# Reading a Nanobody Interface Through Its Substitutions

The target is an ABM domain-containing protein from Ligilactobacillus agilis.

Target sequence: MILQIVTNKVKAGKVAAYLEAAKLFIADQKQVPGCTAARIYGNSKQDEVVIVSSWESEAAMTSQYANEAFLKHKDFMKPYFIGNETLILREIN

Starting nanobody, numbered sequentially along the chain: DVQLVESGGGLVQPGGSLRLSCAASGDTSGIDVMGWYRQAPGKQRELVATITSSGRTAYADSVKGRFTISRDNAKNTVYLQMNSLRPEDTAVYYCNAFVREGDDSYRNYWGQGTLVTVSS

Here is the predicted structure of the unmutated complex.
């Protein structure tokens, strides 16, 4: 099990617009083979949006289908986006 | 359920133009994103262009400046104007619709494809 945590820094005043696009992205990502969960969290201090996804494997997370879902939606999030940091965690059995 | 029917494919010379159409029918009220994908023989399917219900568009780098996606919401139809066609654009082109069917329920629908051949 892989946990993917993406912390997105969003332009001031643009969080609501960013969330509209990001909600469509995670709705599509949930349908990707091997995606077991995807959730979006707002930052109450504004300007930060955290997307947490879980995957059956690294192969699923890096698959063509995962890439297609991201590419479909990325340009609708990009105008509001400053940058992000990604943390990838692997479950220890 | 949503049904998608593509049309407008065919044989064209390099530098030529084609316009693809994709008509959506059925329960179309929840259509949020529509788009075009293509698959060449022996290759993986790739995104070509997408358009939202509000008219925002996105394109693959390989087609920017040559292809234009547009949408007629009244007809639930999406179009792909393909100009300056190259042999590398030869593929089956598939229409996709990303449809909201419940509060947190979405579904992808695909058409049967239309063949575009760019050849001398």
């Amino acid at each position: 099990m892989i946990l993917q945590i993406v912390t997105n820094k969003v332009k001031a005043g643009k969080v609501a617009a960013y969330l509209e696009a990001a909600k469509l992205f995670i709705a599509d990502q949930k349908q990707v083979p091997g995606c077991t969960a995807a959730r979006i969290y707002g930052n109450s201090k504004q300007d930060e949006v955290v997307i947490v996804s879980s995957w059956e494997s690294e192969a699923a997370m890096t698959s063509q289908y995962a890439n297609e879902a991201f590419l479909k939606h990325k340009d609708f999030m990009k105008p509001y986006f400053i940058g992000n940091e990604t943390l990838i965690l692997r479950e220890i059995n | 359920d949503v049904q998608l029917v593509e049309s407008g494919g065919g044989l064209v010379q390099p530098g030529g133009s084609l316009r693809l159409s994709c008509a959506a029918s059925g329960d179309t009220s929840g259509i949020d994103v529509m788009g075009w994908y293509r698959q060449a023989p022996g290759k993986q399917r790739e995104l070509v262009a997408t358009i939202t219900s509000s008219g925002r568009t996105a394109y693959a780098d390989s087609v920017k400046g040559r292809f234009t996606i547009s949408r007629d919401n009244a007809k639930n139809t999406v179009y792909l104007q393909m100009n300056s066609l190259r042999p590398e654009d030869t593929a089956v082109y598939y229409c996709n619709a990303f449809v909201r069917e419940g509060d947190d329920s979405y579904r992808n629908y695909w058409g049967q494809g239309t063949l575009v051949t760019v050849s001398s």

All structures and effects described here come from computational predictions of the binding interface, not from measurements.

## Trial 1: A58N

The starting design is the first template, the design against which a variant is compared. Its Ala58, in CDR2, rests against the target's Asp75 and Phe76. With A58N, predicted binding goes down sharply. The variant cannot be placed reliably on the target, so its contacts are unknown. A larger, polar amide may not fit where a methyl group sat.

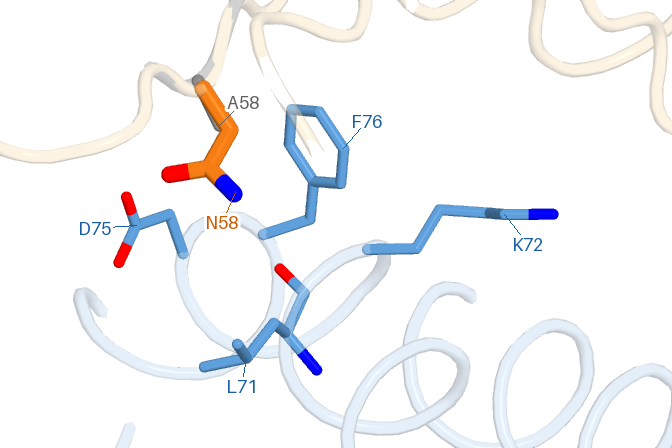
A58N overlaid on the template's pose near Asp75 and Phe76, with the old side chain gray, the new one orange and target residues blue. Dashes in these pictures mark polar contacts in a single prediction; the text follows the consensus of the predictions, so the two can differ.

## Trial 2: R56K

The binder's Arg56, also in CDR2, lies against the target's Phe76 and hydrogen-bonds to its backbone. The R56K variant is predicted to lose much of its affinity. No dependable binding geometry emerges. Lysine keeps the positive charge, so the loss suggests that arginine's reach or its flat guanidinium group matters.

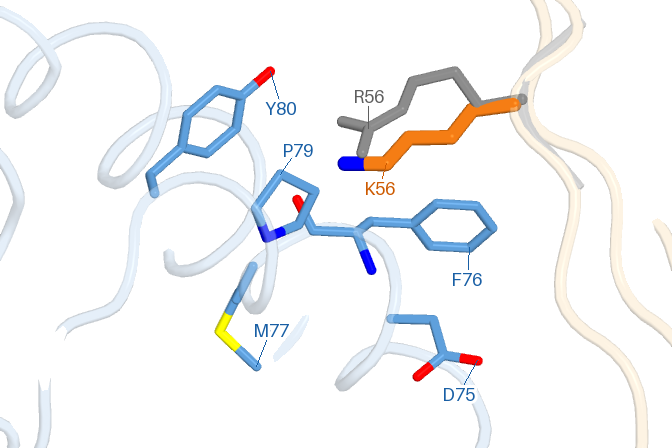
R56K overlaid on the template's pose near the target's Asp75, Phe76, Pro79 and Tyr80.

## Trial 3: Y106Q

In CDR3, Tyr106 covers the target's Leu24 and Ala27, while its backbone hydrogen-bonds to the target's Gln31. The predicted consequence of Y106Q for complex formation is a large loss. The variant's position is uncertain. Glutamine could still make a backbone bond, which points to something specific in the tyrosine side chain.

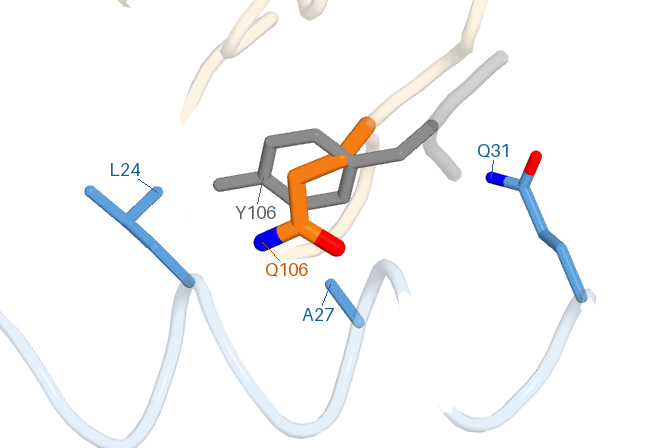
Y106Q beside the target's Leu24, Ala27 and Gln31.

## Trial 4: Y106F

This substitution removes only the hydroxyl from Tyr106, keeping the ring that meets the target's Leu24 and Ala27. Under Y106F, the modelled interface becomes much weaker. Again there is no trustworthy pose. An aromatic ring alone is apparently insufficient, although the template's contacts do not explain why the hydroxyl should matter.

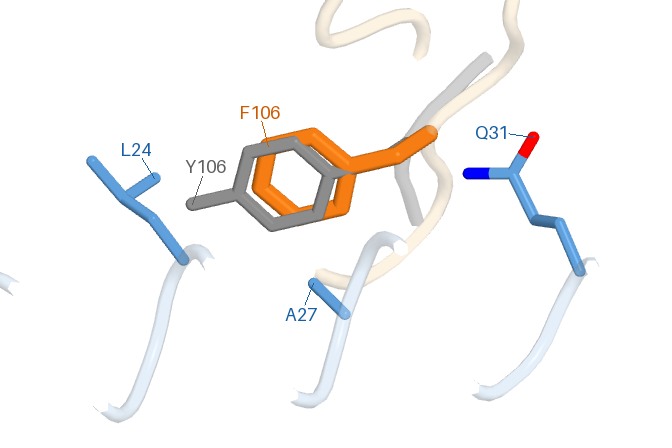
Y106F beside the target's Leu24, Ala27 and Gln31.

## Trial 5: Y59V and Y106S

Tyr59 in CDR2 only grazes the target's Asp75, whereas Tyr106 contacts Leu24, Ala27 and Gln31. If the binder takes on Y59V and Y106S, its engagement is predicted to be impaired. The complex is too uncertain to interpret. The result fits a preference for tyrosine at 106, but the two effects cannot be separated.

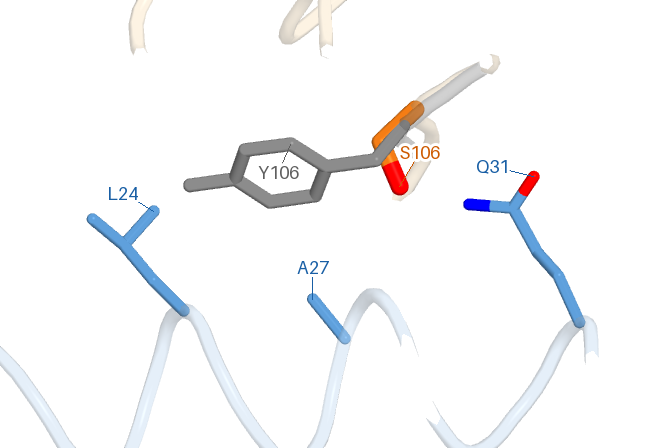
Y106S overlaid on the template's pose near the target's Leu24, Ala27 and Gln31.

## Trial 6: R56S

Here a short, neutral side chain replaces Arg56, which lies along the target's Phe76 and bonds to its backbone. The predicted affinity of R56S is far lower than the template's. The variant finds no clear placement. Serine, like lysine, probably cannot reproduce arginine's combination of contact surface and hydrogen bonding.

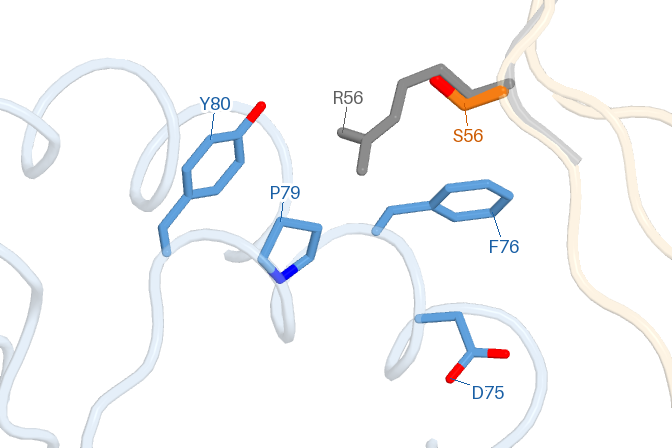
R56S overlaid on the template's pose near the target's Asp75, Phe76, Pro79 and Tyr80.

## Trial 7: D32S and A58V

Asp32 in CDR1 touches the target's Leu24, and Ala58 sits against Asp75 and Phe76. With D32S and A58V together, computed binding drops steeply. No reliable contacts can be read. Crowding by the branched valine would agree with A58N, though D32S may also contribute.

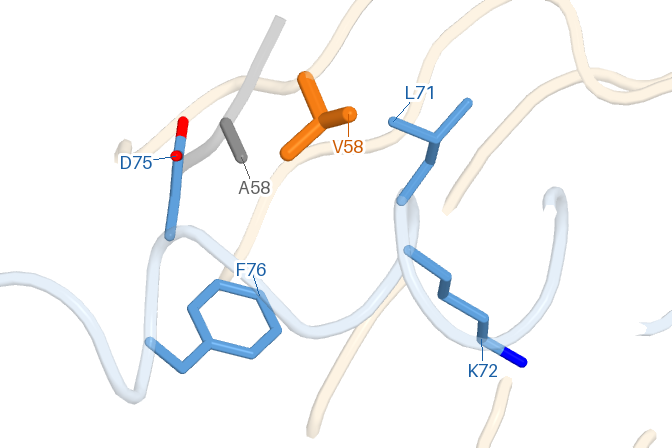
A58V beside the target's Leu71, Lys72, Asp75 and Phe76.

## Trial 8: V33I and S105N

Val33 in CDR1 leans on the target's Lys72, while Ser105 in CDR3 has no consistent partner on the target. The variant with V33I and S105N is expected to gain substantial affinity, and it becomes the template.

Ile33 now meets the target's Phe76, and the binder's Phe98 picks up a contact with Lys72. Asn105 still makes no lasting contact. Isoleucine's extra carbon plausibly improves nonpolar packing, but neither substitution is tested alone, so the gain belongs to the pair.

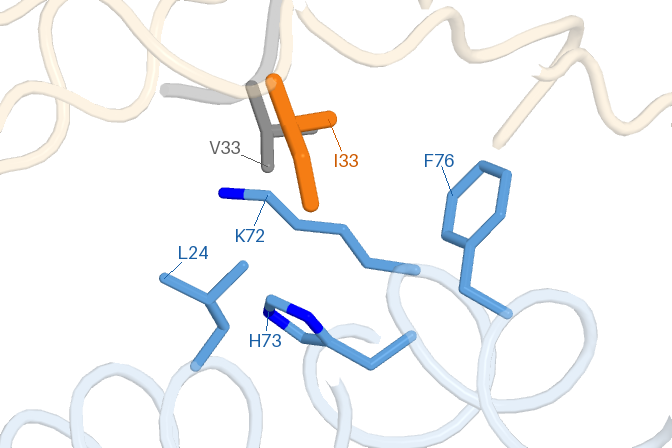
V33I among the target's Leu24, Lys72, His73 and Phe76.

## Trial 9: D32L

Asp32 places a charged side chain against the target's nonpolar Leu24. For complex formation, D32L brings a predicted gain, and it joins the template.

Leu32 only brushes Leu24, and the binder's Phe98 and Tyr106 both lose contact with that residue. Added packing therefore does not explain the result. One possibility is that removing a carboxylate from a hydrophobic neighborhood reduces the cost of shedding water.

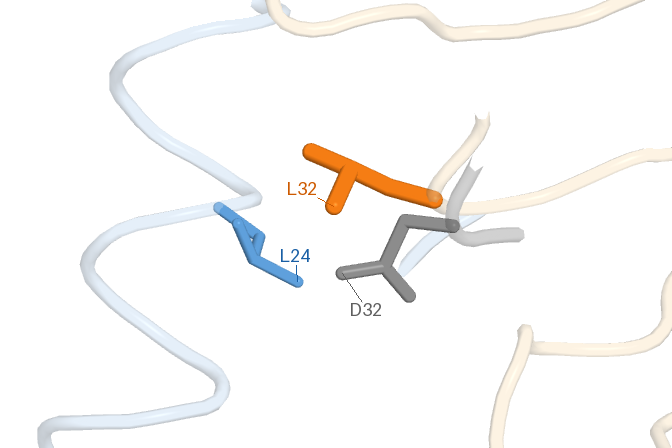
D32L beside the target's Leu24.

## Trial 10: Y59R

Tyr59 sits at the edge of the interface, in marginal contact with the target's Asp75. Under Y59R, the predicted interface is neither stronger nor weaker to any clear degree, and the template keeps tyrosine. Arg59 is just as marginal and forms no salt bridge. A nearby opposite charge seems to offer little unless the geometry brings the groups together.

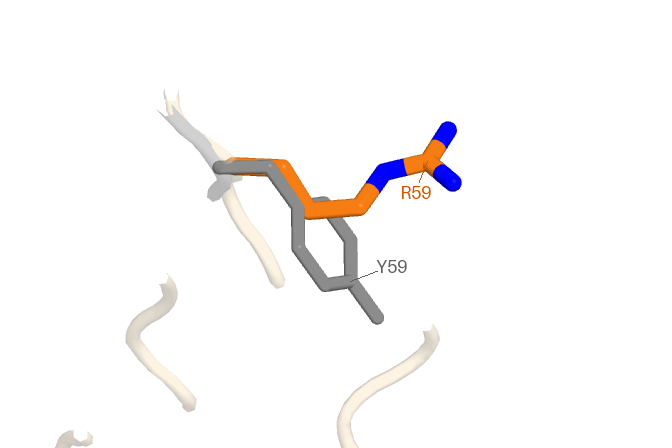
Y59R, with no target residue close enough to be drawn.

## Trial 11: A58T

Threonine adds a hydroxyl and a methyl group to Ala58, the small residue against the target's Asp75 and Phe76. If the binder takes on A58T, its modelled engagement is severely impaired.

Thr58 keeps Phe76 but loses Asp75. The binder's Arg56 gains a hydrogen bond to the Asp75 backbone and Tyr106 regains Leu24, but framework Gln44 loses its hydrogen bond to the target's Gln64. These scattered changes suggest that extra bulk shifts the whole binder, consistent with the asparagine and valine variants.

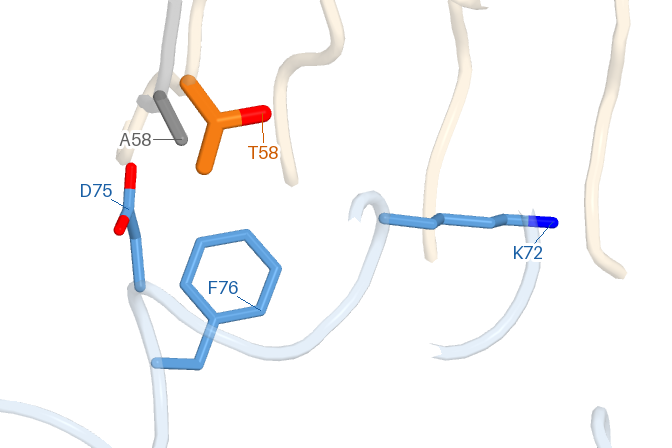
A58T beside the target's Lys72, Asp75 and Phe76.

## Trial 12: F98P and Y106L

Phe98 in CDR3 spans the target's Ala27, Asp28, Lys72 and His73, while Tyr106 touches Ala27 and bonds through its backbone to Gln31. With F98P and Y106L, predicted affinity is far below the template's. The pose is unresolved. Both rings disappear and proline may distort the loop, so either substitution could be responsible.

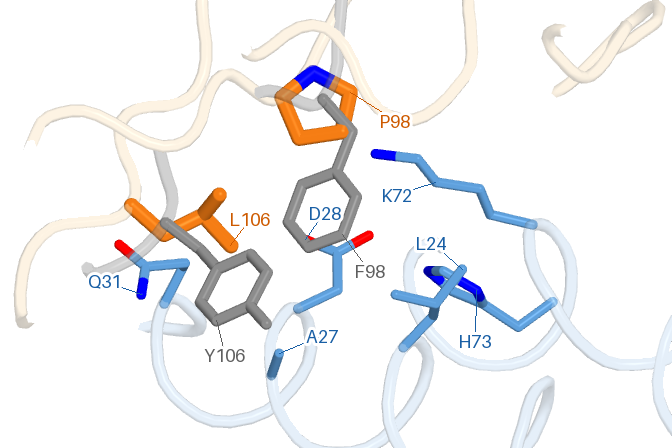
F98P and Y106L overlaid on the template's pose near the target's Leu24, Ala27, Asp28, Gln31, Lys72 and His73.

## Trial 13: F98Y

This substitution adds a hydroxyl to the Phe98 ring, which lies among the target's Ala27, Asp28, Lys72 and His73. With F98Y, predicted binding goes down.

Tyr98 hydrogen-bonds to the backbone at Leu24 and also to Asp28. It touches both residues and His73, but no longer Ala27 or Lys72. The new bonds may not repay the cost of burying a polar group and repositioning the ring.

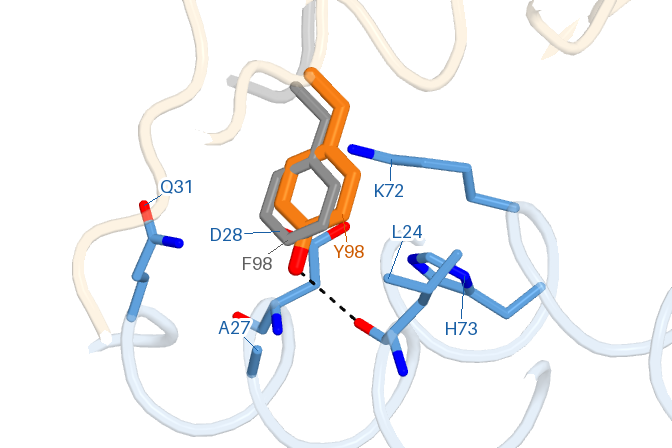
F98Y among the target's Leu24, Ala27, Asp28, Lys72 and His73.

## Trial 14: R56K and Y59H

Arg56 contacts the target's Phe76 and bonds to its backbone, while Tyr59 skims Asp75. The variant with R56K and Y59H is expected to lose considerable affinity.

Lys56 still touches Phe76 but lacks the hydrogen bond, and His59 has no persistent contact. Since R56K alone gave a large predicted loss on the starting design, it is the likelier cause, although Y59H is not isolated.

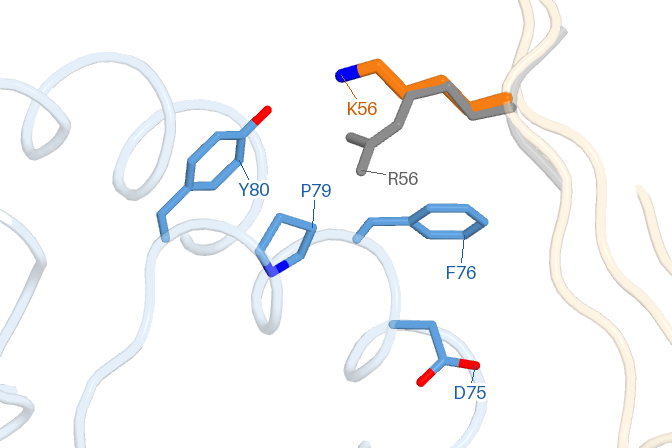
R56K beside the target's Asp75, Phe76, Pro79 and Tyr80.

## Trial 15: N96Y

Asn96, at the base of CDR3, hydrogen-bonds to the target's Lys72. The computed effect of N96Y on complex formation is a heavy loss. The variant has no well-defined position on the target. Tyrosine is probably too bulky here to replace a compact amide as the lysine's partner.

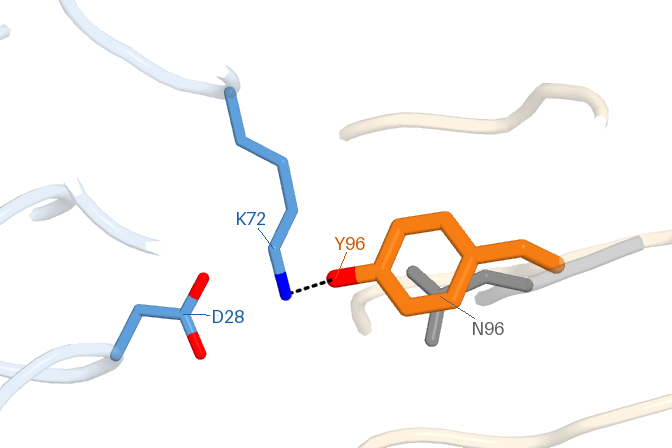
N96Y beside the target's Asp28 and Lys72.

## Trial 16: F98D

Aspartate replaces the Phe98 ring that contacts the target's Ala27, Asp28, Lys72 and His73. Under F98D, the predicted interface becomes far weaker. No credible arrangement emerges. Lost ring surface and repulsion from Asp28 could both contribute. Together with F98Y, this suggests that the site prefers a purely nonpolar ring.

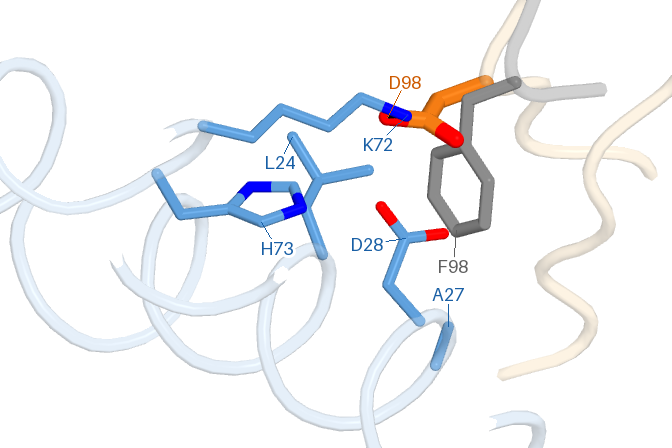
F98D among the target's Leu24, Ala27, Asp28, Lys72 and His73.

## Trial 17: T50H

Thr50 in CDR2 sits against the target's Phe76. If the binder takes on T50H, its engagement is expected to be impaired.

His50 retains Phe76, touches Lys72 and hydrogen-bonds to that lysine's backbone, while the binder's Phe98 loses Lys72. The larger imidazole may crowd the site. As with F98Y, a new hydrogen bond does not guarantee a better design.

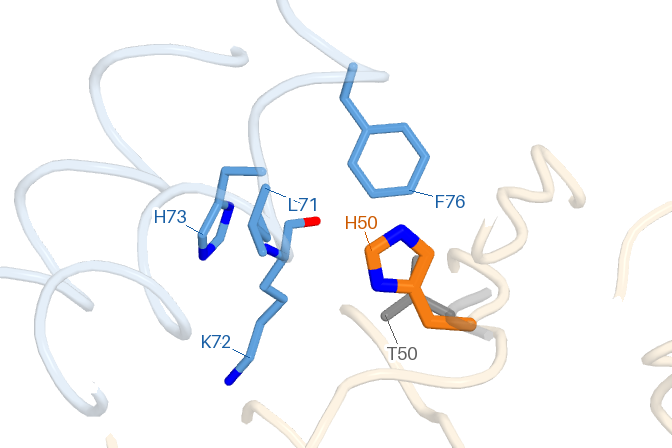
T50H beside the target's Leu71, Lys72, His73 and Phe76.

## Trial 18: T52L

Thr52, another CDR2 residue, also rests on the target's Phe76. The predicted affinity of T52L is higher than the template's, and the substitution is kept.

Leu52 contacts the same ring, while the binder's Phe98 loses Lys72 and His73. No new partner accounts for the gain, but a larger, wholly nonpolar side chain plausibly covers Phe76 better than threonine does.

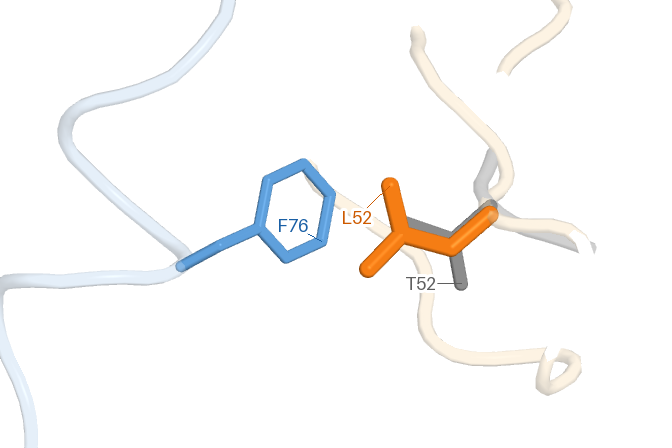
T52L beside the target's Phe76.

## What the target wants from a binder

The best design carries D32L, V33I, T52L and S105N. It is predicted to bind far better than the starting nanobody, and its interface is modelled with confidence.

Final sequence: DVQLVESGGGLVQPGGSLRLSCAASGDTSGILIMGWYRQAPGKQRELVATILSSGRTAYADSVKGRFTISRDNAKNTVYLQMNSLRPEDTAVYYCNAFVREGDDNYRNYWGQGTLVTVSS

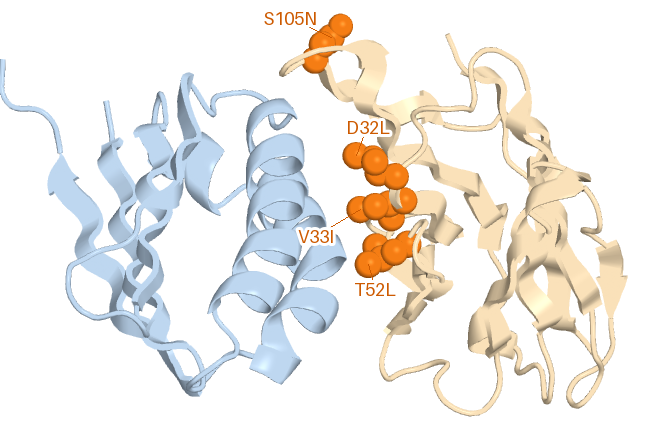
The final complex, with the target pale blue, the binder pale orange and the side chains that differ from the start as orange spheres.

The site is helical, and the target's Phe76 is a hub, surrounded by the binder's Thr50, Leu52, Arg56 and Ala58. The predictions favor nonpolar bulk at 52 but small side chains at 50 and 58. They also favor arginine at 56, even though its hydrogen bond to the Phe76 backbone is not seen in the final model.

Around the target's Ala27 and Asp28, they favor phenylalanine at binder position 98 and tyrosine at 106, with no exchange of one ring for the other. The target's Lys72 takes hydrogen bonds from Asn96, where a compact amide is preferred, and from Asn108, which also bonds to Asp28. Ile33, introduced together with Asn105, lies against Lys72 in the final model. At binder position 32, leucine is favored over aspartate, while peripheral position 59 tolerates arginine.

The framework contributes too, although these positions are untested: Tyr37 touches the target's Glu68, Arg45 forms a salt bridge with it, and Gln44 hydrogen-bonds to Gln64.

Overall, the predictions favor modest nonpolar additions in CDR1 and at position 52. They argue against enlarging positions 50, 58 or 96, adding polarity at 98, and replacing Arg56 or Tyr106, even with close chemical relatives.